Minibinder design against a molybdopterin synthase sulfur carrier subunit

The target is the sulfur carrier subunit of molybdopterin synthase from Thermoplasmata.

Target sequence: MKVKLRFYSAHREIVGTREMEIEIEEKATIKDVMRKLIERYPGLRELENSTLYSLNHKYAKGDEELKDGDELAIFPPVEGG

The site is a strand surface bearing the target's Tyr8, Leu52, Ser54 and Phe75, bordered by Arg12 on a helix and by loops carrying Arg18, His57, Tyr59, Val78 and Glu79. The binder has 89 residues and meets this surface mainly through helices 2 and 5.

Starting binder sequence: MDYEKMTAEELAEALRKASLKYDLLYFIEAWDEIEERVDRDKELRRALTVVANALLEEFAKDPEAKKGDNAIVMTFQRKALRRLLRRLQ

The two are predicted to dock like this:
Amino acid sequence: MKVKLRFYSAHREIVGTREMEIEIEEKATIKDVMRKLIERYPGLRELENSTLYSLNHKYAKGDEELKDGDELAIFPPVEGG
Amino acid sequence: MDYEKMTAEELAEALRKASLKYDLLYFIEAWDEIEERVDRDKELRRALTVVANALLEEFAKDPEAKKGDNAIVMTFQRKALRRLLRRLQ
């Protein structure tokens, strides 16, 4: 199944694009996708524990299963100064 | 939406609308453009000062803020808006 990924801020800089479409296994979770991204883009590993997600415009924890056509935004937290 | 083509007022309004709807995707899209532009755009800095202060007051009294995941989104948005206000100085 196919999902659209969108990257913001530090994640976008590491990946080198604002968005991409990927093909994933059935029942894959957001965190499964993030692990695959880290394999391709090792710089994301330093951001993994602080990464925030939006699944189809709603907050997501990372354990949600993805469906065909889902839109996943991947971004860092906002920190002081 | 094409955030790069928005005027300062349009971009500040986009942030306000996304914030009050607790729409995390639209919030981060507006935020991403704001971070690119805010240091060099004095009109945007002034508009965001007004909008961010108003939003922080609105969150304190909006009953929607306590429903479901909105509380989590509001916490993220409040942190972002407070950091923005410090940056706008």

All structures and binding outcomes here come from a model, and none is measured. Every mutation is in the binder, and the starting design is the first lead.

Step 1. Histidine replaces Asp23, which hydrogen-bonds to target His57, and Arg83, which lies against target Val78 and Glu79. Valine replaces Ile72, beside target Tyr59. According to the prediction, the binder holds the target about as well as before, so the lead stands. The hydrogen bond goes, but all three positions keep their partners, which may explain the tolerance.

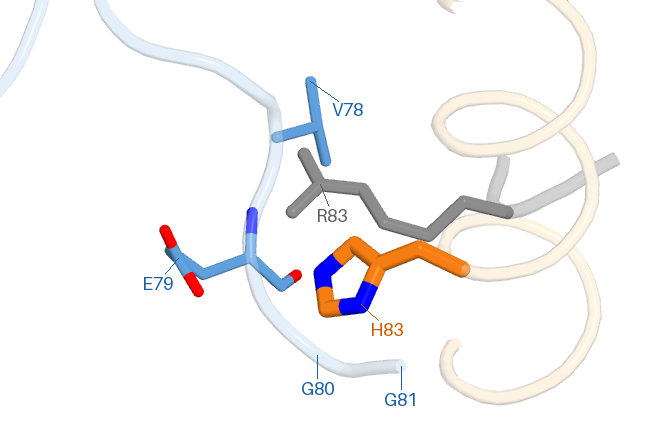
Histidine in place of Arg83 near target Val78, Glu79 and Gly80, with the old side chain gray, the new one orange and target residues blue. These views use one predicted model apiece and draw its polar contacts as dashes; the text follows the consensus of the predictions, so the two can differ.

Step 2. Glutamate replaces Phe76, which rests on target Leu52, Phe75, Pro77 and Val78. Lysine replaces Asp39, isoleucine Met74 and leucine Arg78, none a steady contact. Relative to the current lead, this set is predicted to bind worse and is dropped. The model cannot place the binder reliably. An acid may suit that nonpolar patch poorly, but no mutation is tested alone.

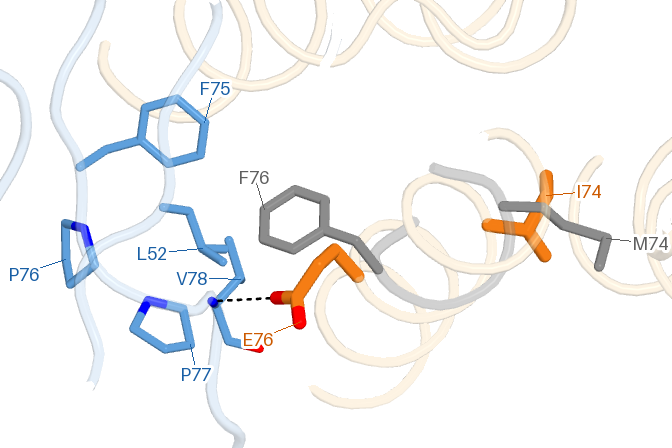
Glutamate in place of Phe76 and isoleucine in place of Met74, with target Leu52, Phe75 and Val78.

Step 3. Valine goes in place of Glu33, a helix 2 residue with no lasting target contact. The modelled effect on binding is a wash, and the lead stays. Valine also makes no steady contact, so the position appears to lie outside the interface.

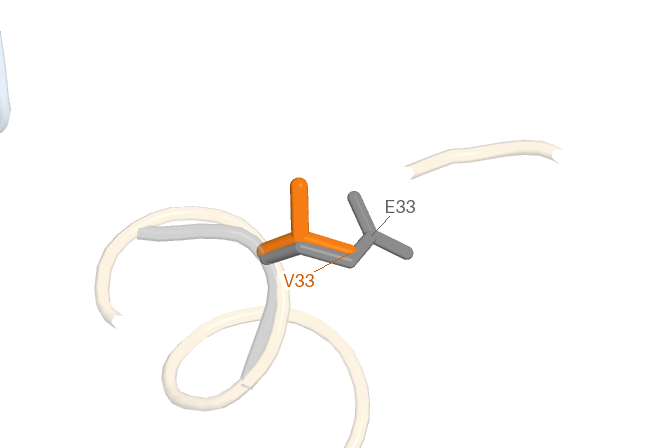
Valine in place of Glu33, with no target residue near enough to draw.

Step 4. Phenylalanine replaces Ile28, which sits on target Tyr8 and Phe75. Away from the interface, serine replaces Met1 and Ala60, and leucine replaces Arg78. The predicted outcome is a much more stable complex, and all four mutations enter the current lead. Phe28 keeps both aromatic partners and reaches target Val78, while binder Asp32 gains hydrogen bonds to target Ser9. The larger ring plausibly fills the surface better, though this step cannot assign credit.

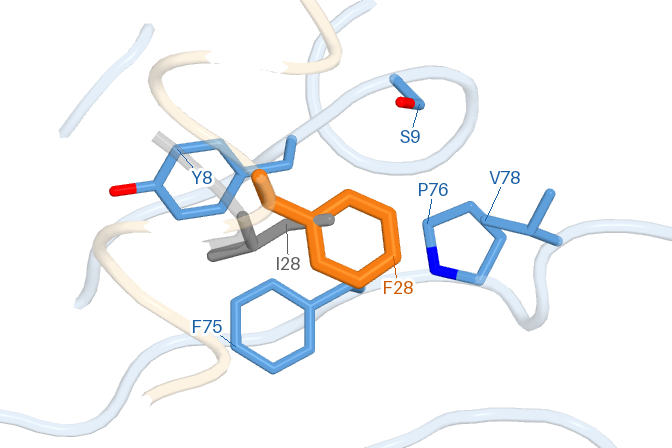
Phenylalanine in place of Ile28, with target Tyr8, Phe75 and Val78.

Step 5. Threonine replaces Leu25, which touches target His57, Glu71 and Ala73. Tyrosine replaces both Asp32, bonded to target Ser9 and Arg12, and Ala80, beside target Val78. Asparagine replaces Arg83, the salt-bridge partner of target Glu79. The prediction has this binder holding the target less well, and it is set aside. Thr25 hydrogen-bonds to target Ser54, but Tyr32 has no steady partner and Asn83 only grazes the surface. The lost charge pairs are a likely cost.

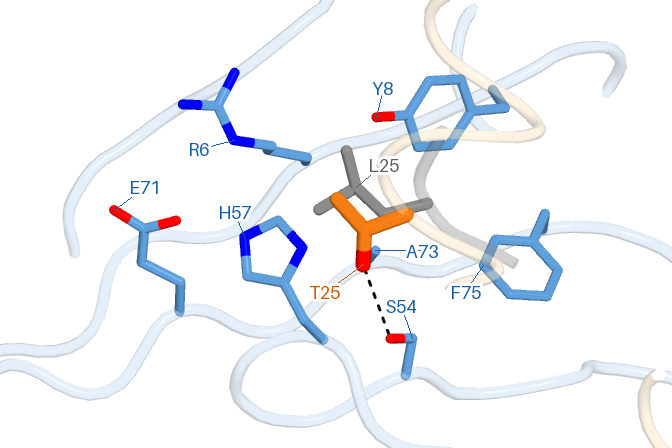
Threonine in place of Leu25, with target Ser54, His57, Glu71 and Ala73.

Step 6. Arginine goes in place of Phe76, which in the current lead touches only target Leu52. This variant is predicted to bind better and becomes the lead. Arg76 has no steady target contact, while binder Leu24, Leu25 and Phe27 pick up target Tyr59, Tyr8 and Val78, respectively. The benefit may be indirect, with helix 2 settling differently once the ring is gone.

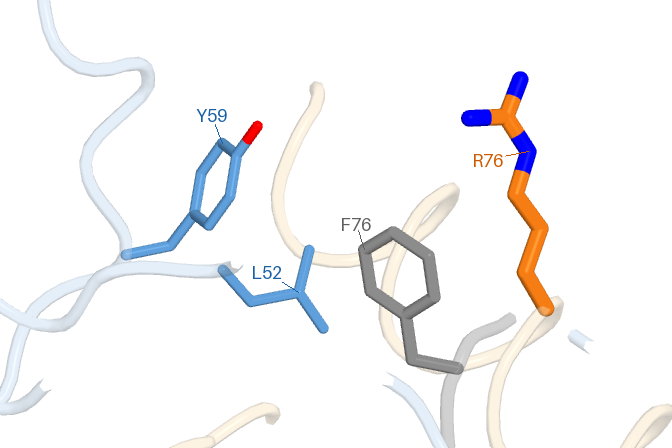
Arginine in place of Phe76, with target Leu52 and Tyr59.

Step 7. Histidine goes in place of Gln77, which lies against target Leu52 and Pro77 and hydrogen-bonds to the backbone of target Val78. The computed result is a large impairment, and Gln77 stays. His77 touches only Val78, without the hydrogen bond, and binder Phe28 leaves target Leu52. In this setting, the flexible amide seems to support packing that the ring cannot.

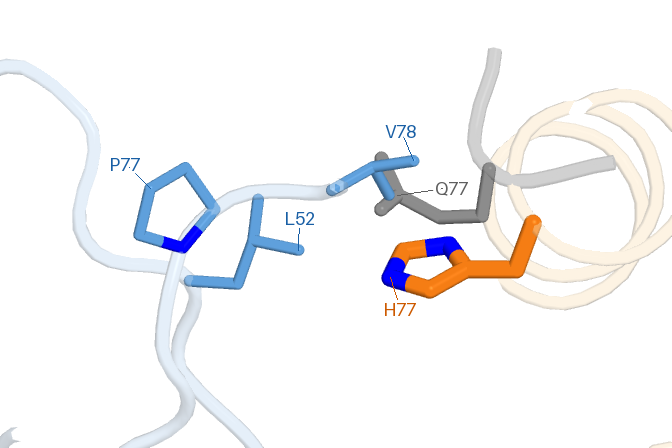
Histidine in place of Gln77, with target Leu52, Pro77 and Val78.

Step 8. Isoleucine returns in place of Phe28, which now spans target Leu52 and Phe75 through Val78. The mutation is predicted to destabilize the complex greatly and is not kept. Ile28 reaches only target Tyr8 and Phe75. With this lead's other residues, the smaller side chain apparently leaves too much of the patch uncovered.

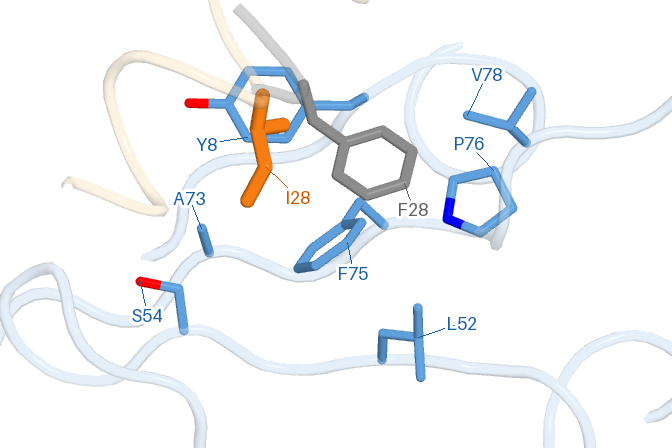
Isoleucine in place of Phe28, with target Tyr8, Leu52, Phe75 and Val78.

Step 9. Tyrosine replaces Phe28 on that same patch. Aspartate replaces Glu35, hydrogen-bonded to target Ser9, and glutamate replaces Asp69, which contacts target Tyr59 and Lys61. The model predicts a weaker hold, so the lead is unchanged. Tyr28 hydrogen-bonds to the backbone of target Pro76 and Val78 but leaves Leu52. The shorter Asp35 hardly reaches Ser9, and Glu69 loses the Lys61 salt bridge. The new bonds apparently do not repay these losses.

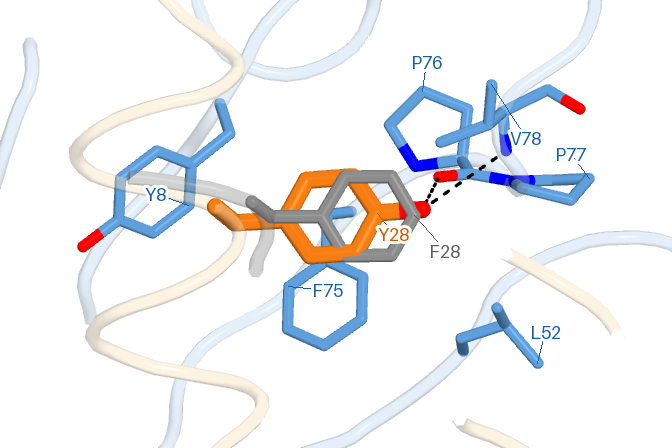
Tyrosine in place of Phe28, with target Tyr8, Phe75, Pro76 and Val78.

Step 10. Phenylalanine replaces Asp23, which grazes target His57, and glycine replaces Leu25, which rests on target Tyr8 and His57. Leucine replaces Asp69, paired with target Lys61, and serine replaces Ala80, beside target Val78. Against the current lead, this set is expected to bind far worse and is discarded. No dependable pose emerges. Glycine removes a packing side chain and may loosen helix 2, though the other mutations could contribute.

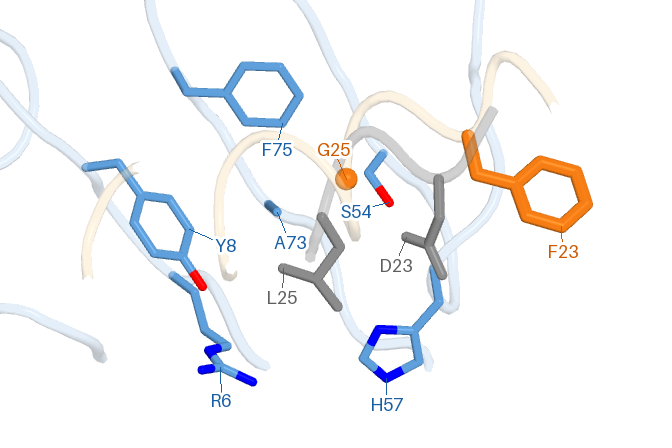
Glycine in place of Leu25 and phenylalanine in place of Asp23, with target Tyr8, Ser54 and His57.

Step 11. Threonine replaces Leu24, which lies on target Tyr59 and Phe75, and tryptophan replaces Phe27, on target Val78. Glutamine replaces Asp32, which bridges to target Arg12 and Arg18. Predicted binding is impaired, and the lead stands. Thr24 hydrogen-bonds to target Ser54 and nearby backbone but leaves Phe75, and Trp27 keeps Val78. Neutral Gln32 loses both salt bridges, and binder Phe28 loses much of its packing. Together these losses may outweigh the added bonds.

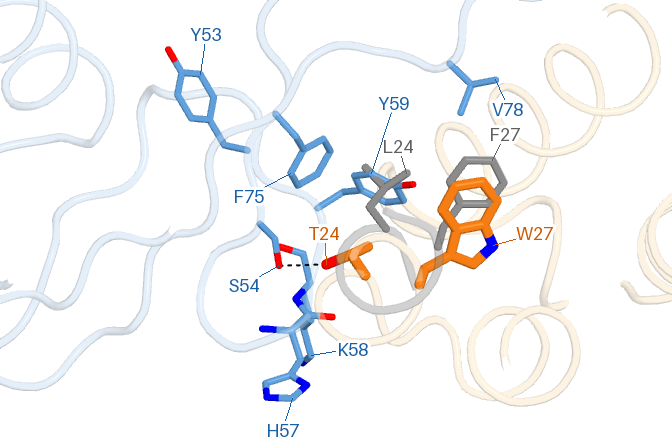
Threonine in place of Leu24 and tryptophan in place of Phe27, with target Ser54, Tyr59, Phe75 and Val78.

Step 12. Methionine goes in place of Glu36, which has no steady target contact. The computed complex is much less stable, and Glu36 stays. Met36 just brushes target Arg12, and some helix 2 packing is lost. An acid near that arginine may help even without a fixed salt bridge, but the contacts do not clearly explain so large an effect.

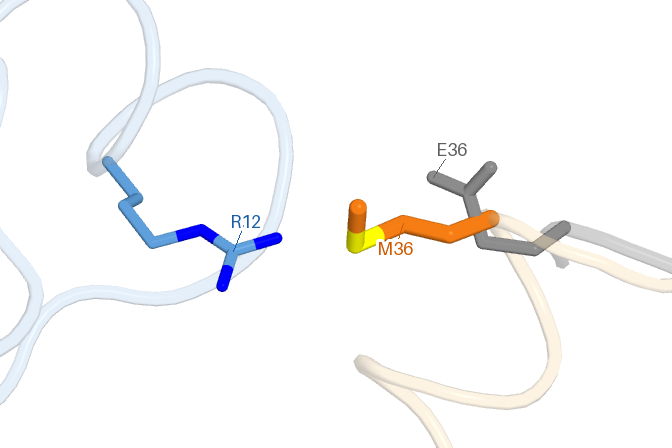
Methionine in place of Glu36, with target Arg12.

Step 13. Isoleucine replaces Tyr26, against target His57, and Phe28, on the patch around target Phe75. Phenylalanine replaces Glu29, hydrogen-bonded to target Tyr8. By the prediction, this binder is far worse at holding the target, and it is dropped. Its placement is uncertain. Ile28 alone is costly in step 8, so the other two mutations cannot be judged.

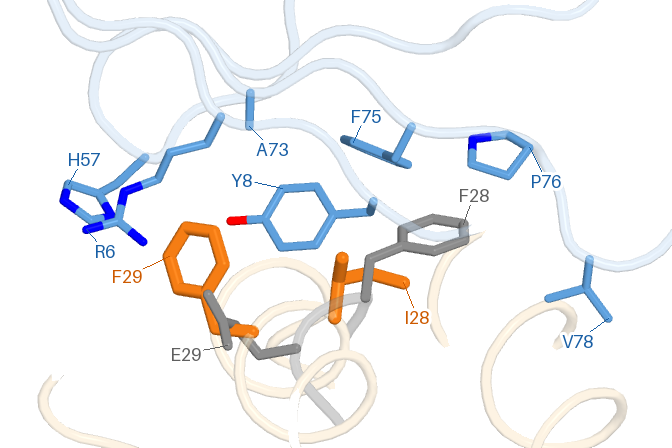
Isoleucine in place of Phe28 and phenylalanine in place of Glu29, with target Arg6, Tyr8 and Phe75.

Step 14. Glutamate replaces Asp32, the partner of target Arg12 and Arg18. Glutamine replaces Leu81, which skims target Val78, and alanine replaces Arg87, paired with target Glu79. This combination is predicted to bind much worse than the current lead, which remains. Glu32 keeps both salt bridges and Gln81 contacts Val78, but the Glu79 pairing goes, as does binder Asp69's packing against target Lys61. These losses may contribute, though they hardly account for the size of the drop.

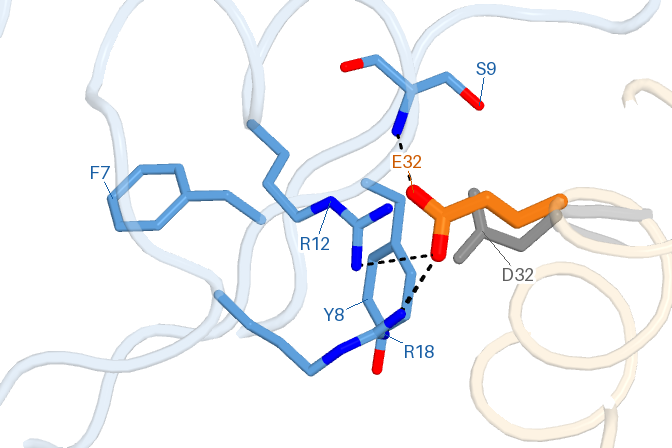
Glutamate in place of Asp32, with target Tyr8, Ser9, Arg12 and Arg18.

Step 15. Isoleucine replaces Leu25, on target Tyr8 and His57. Tyrosine replaces both Glu35, bonded to target Ser9, and Asp69, paired with target Lys61. Histidine replaces Asn70, which grazes target Tyr59. The modelled effect is a severe impairment, and the set is not carried forward. No trustworthy arrangement is found. Trading two interacting acids for bulky rings is one possible cause.

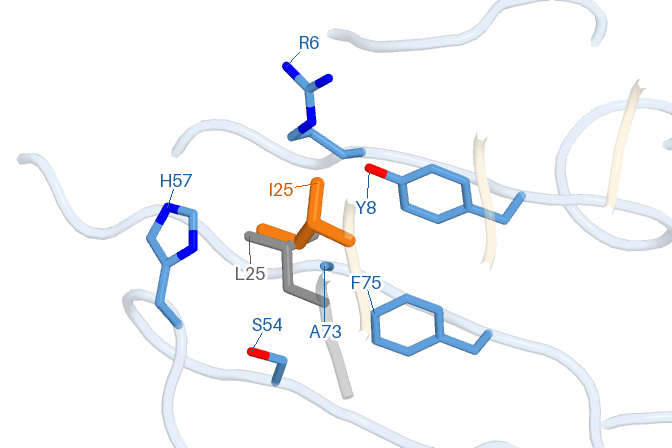
Isoleucine in place of Leu25, with target Tyr8, Ser54 and His57.

Step 16. Isoleucine replaces Phe28, on target Leu52 and Phe75 through Val78. Serine replaces Asn70, at the edge of target Tyr59, and histidine replaces Gln77, bonded to the backbone of target Val78. The mutations are predicted to stabilize the complex, and all three enter the lead. Ile28 sits on target Tyr8 and Phe75, and His77 on Val78. Ser70 hydrogen-bonds to the backbone of target Tyr59, and binder Leu24 gains a backbone hydrogen bond with target His57. Ile28 and His77 each fare badly alone, so they may complement each other or depend on Ser70; no variant separates these explanations.

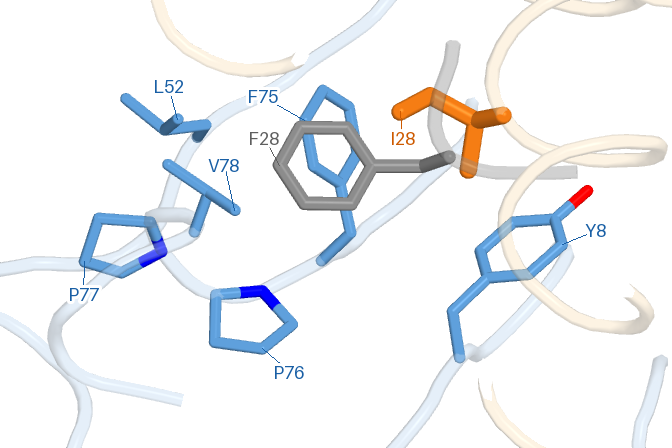
Isoleucine in place of Phe28, with target Tyr8, Leu52, Phe75 and Val78.

The step 16 design is the best overall, with a confidently modelled interface and far better predicted binding than the start. It carries Ser1, Ser60, Ser70, Arg76, His77 and Leu78, with position 28 back at isoleucine.

Final binder sequence: SDYEKMTAEELAEALRKASLKYDLLYFIEAWDEIEERVDRDKELRRALTVVANALLEEFSKDPEAKKGDSAIVMTRHLKALRRLLRRLQ

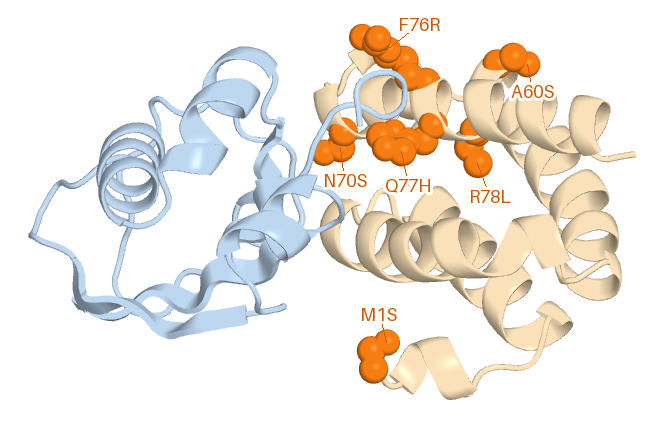
The whole final complex, with the target pale blue, the binder pale orange and side chains that differ from the start as orange spheres.

The predictions favor a nonpolar center on helix 2, with binder Leu24, Leu25 and residue 28 covering target Tyr8, His57, Tyr59 and Phe75. Position 28 depends on its neighbors: phenylalanine is preferred alongside Asn70 and Gln77, while isoleucine works with Ser70 and His77. Arginine is preferred to phenylalanine at binder position 76, although it makes no steady contact.

Around that center, the favored design uses polar partners. Binder Asp32 and Glu36 face the target's Arg12 and Arg18 region, Glu29 and Glu35 hydrogen-bond to target Tyr8 and Ser9, Ser70 meets the backbone of target Tyr59, and Arg83 pairs with target Glu79. The predictions argue against methionine at binder position 36 and against introducing Ile28 or His77 alone. With less certainty, since these changes come only in groups, they also disfavor neutralizing Asp32, replacing Asp69, placing an acid at 76, or trading the leucines at 24 and 25 for small or polar residues.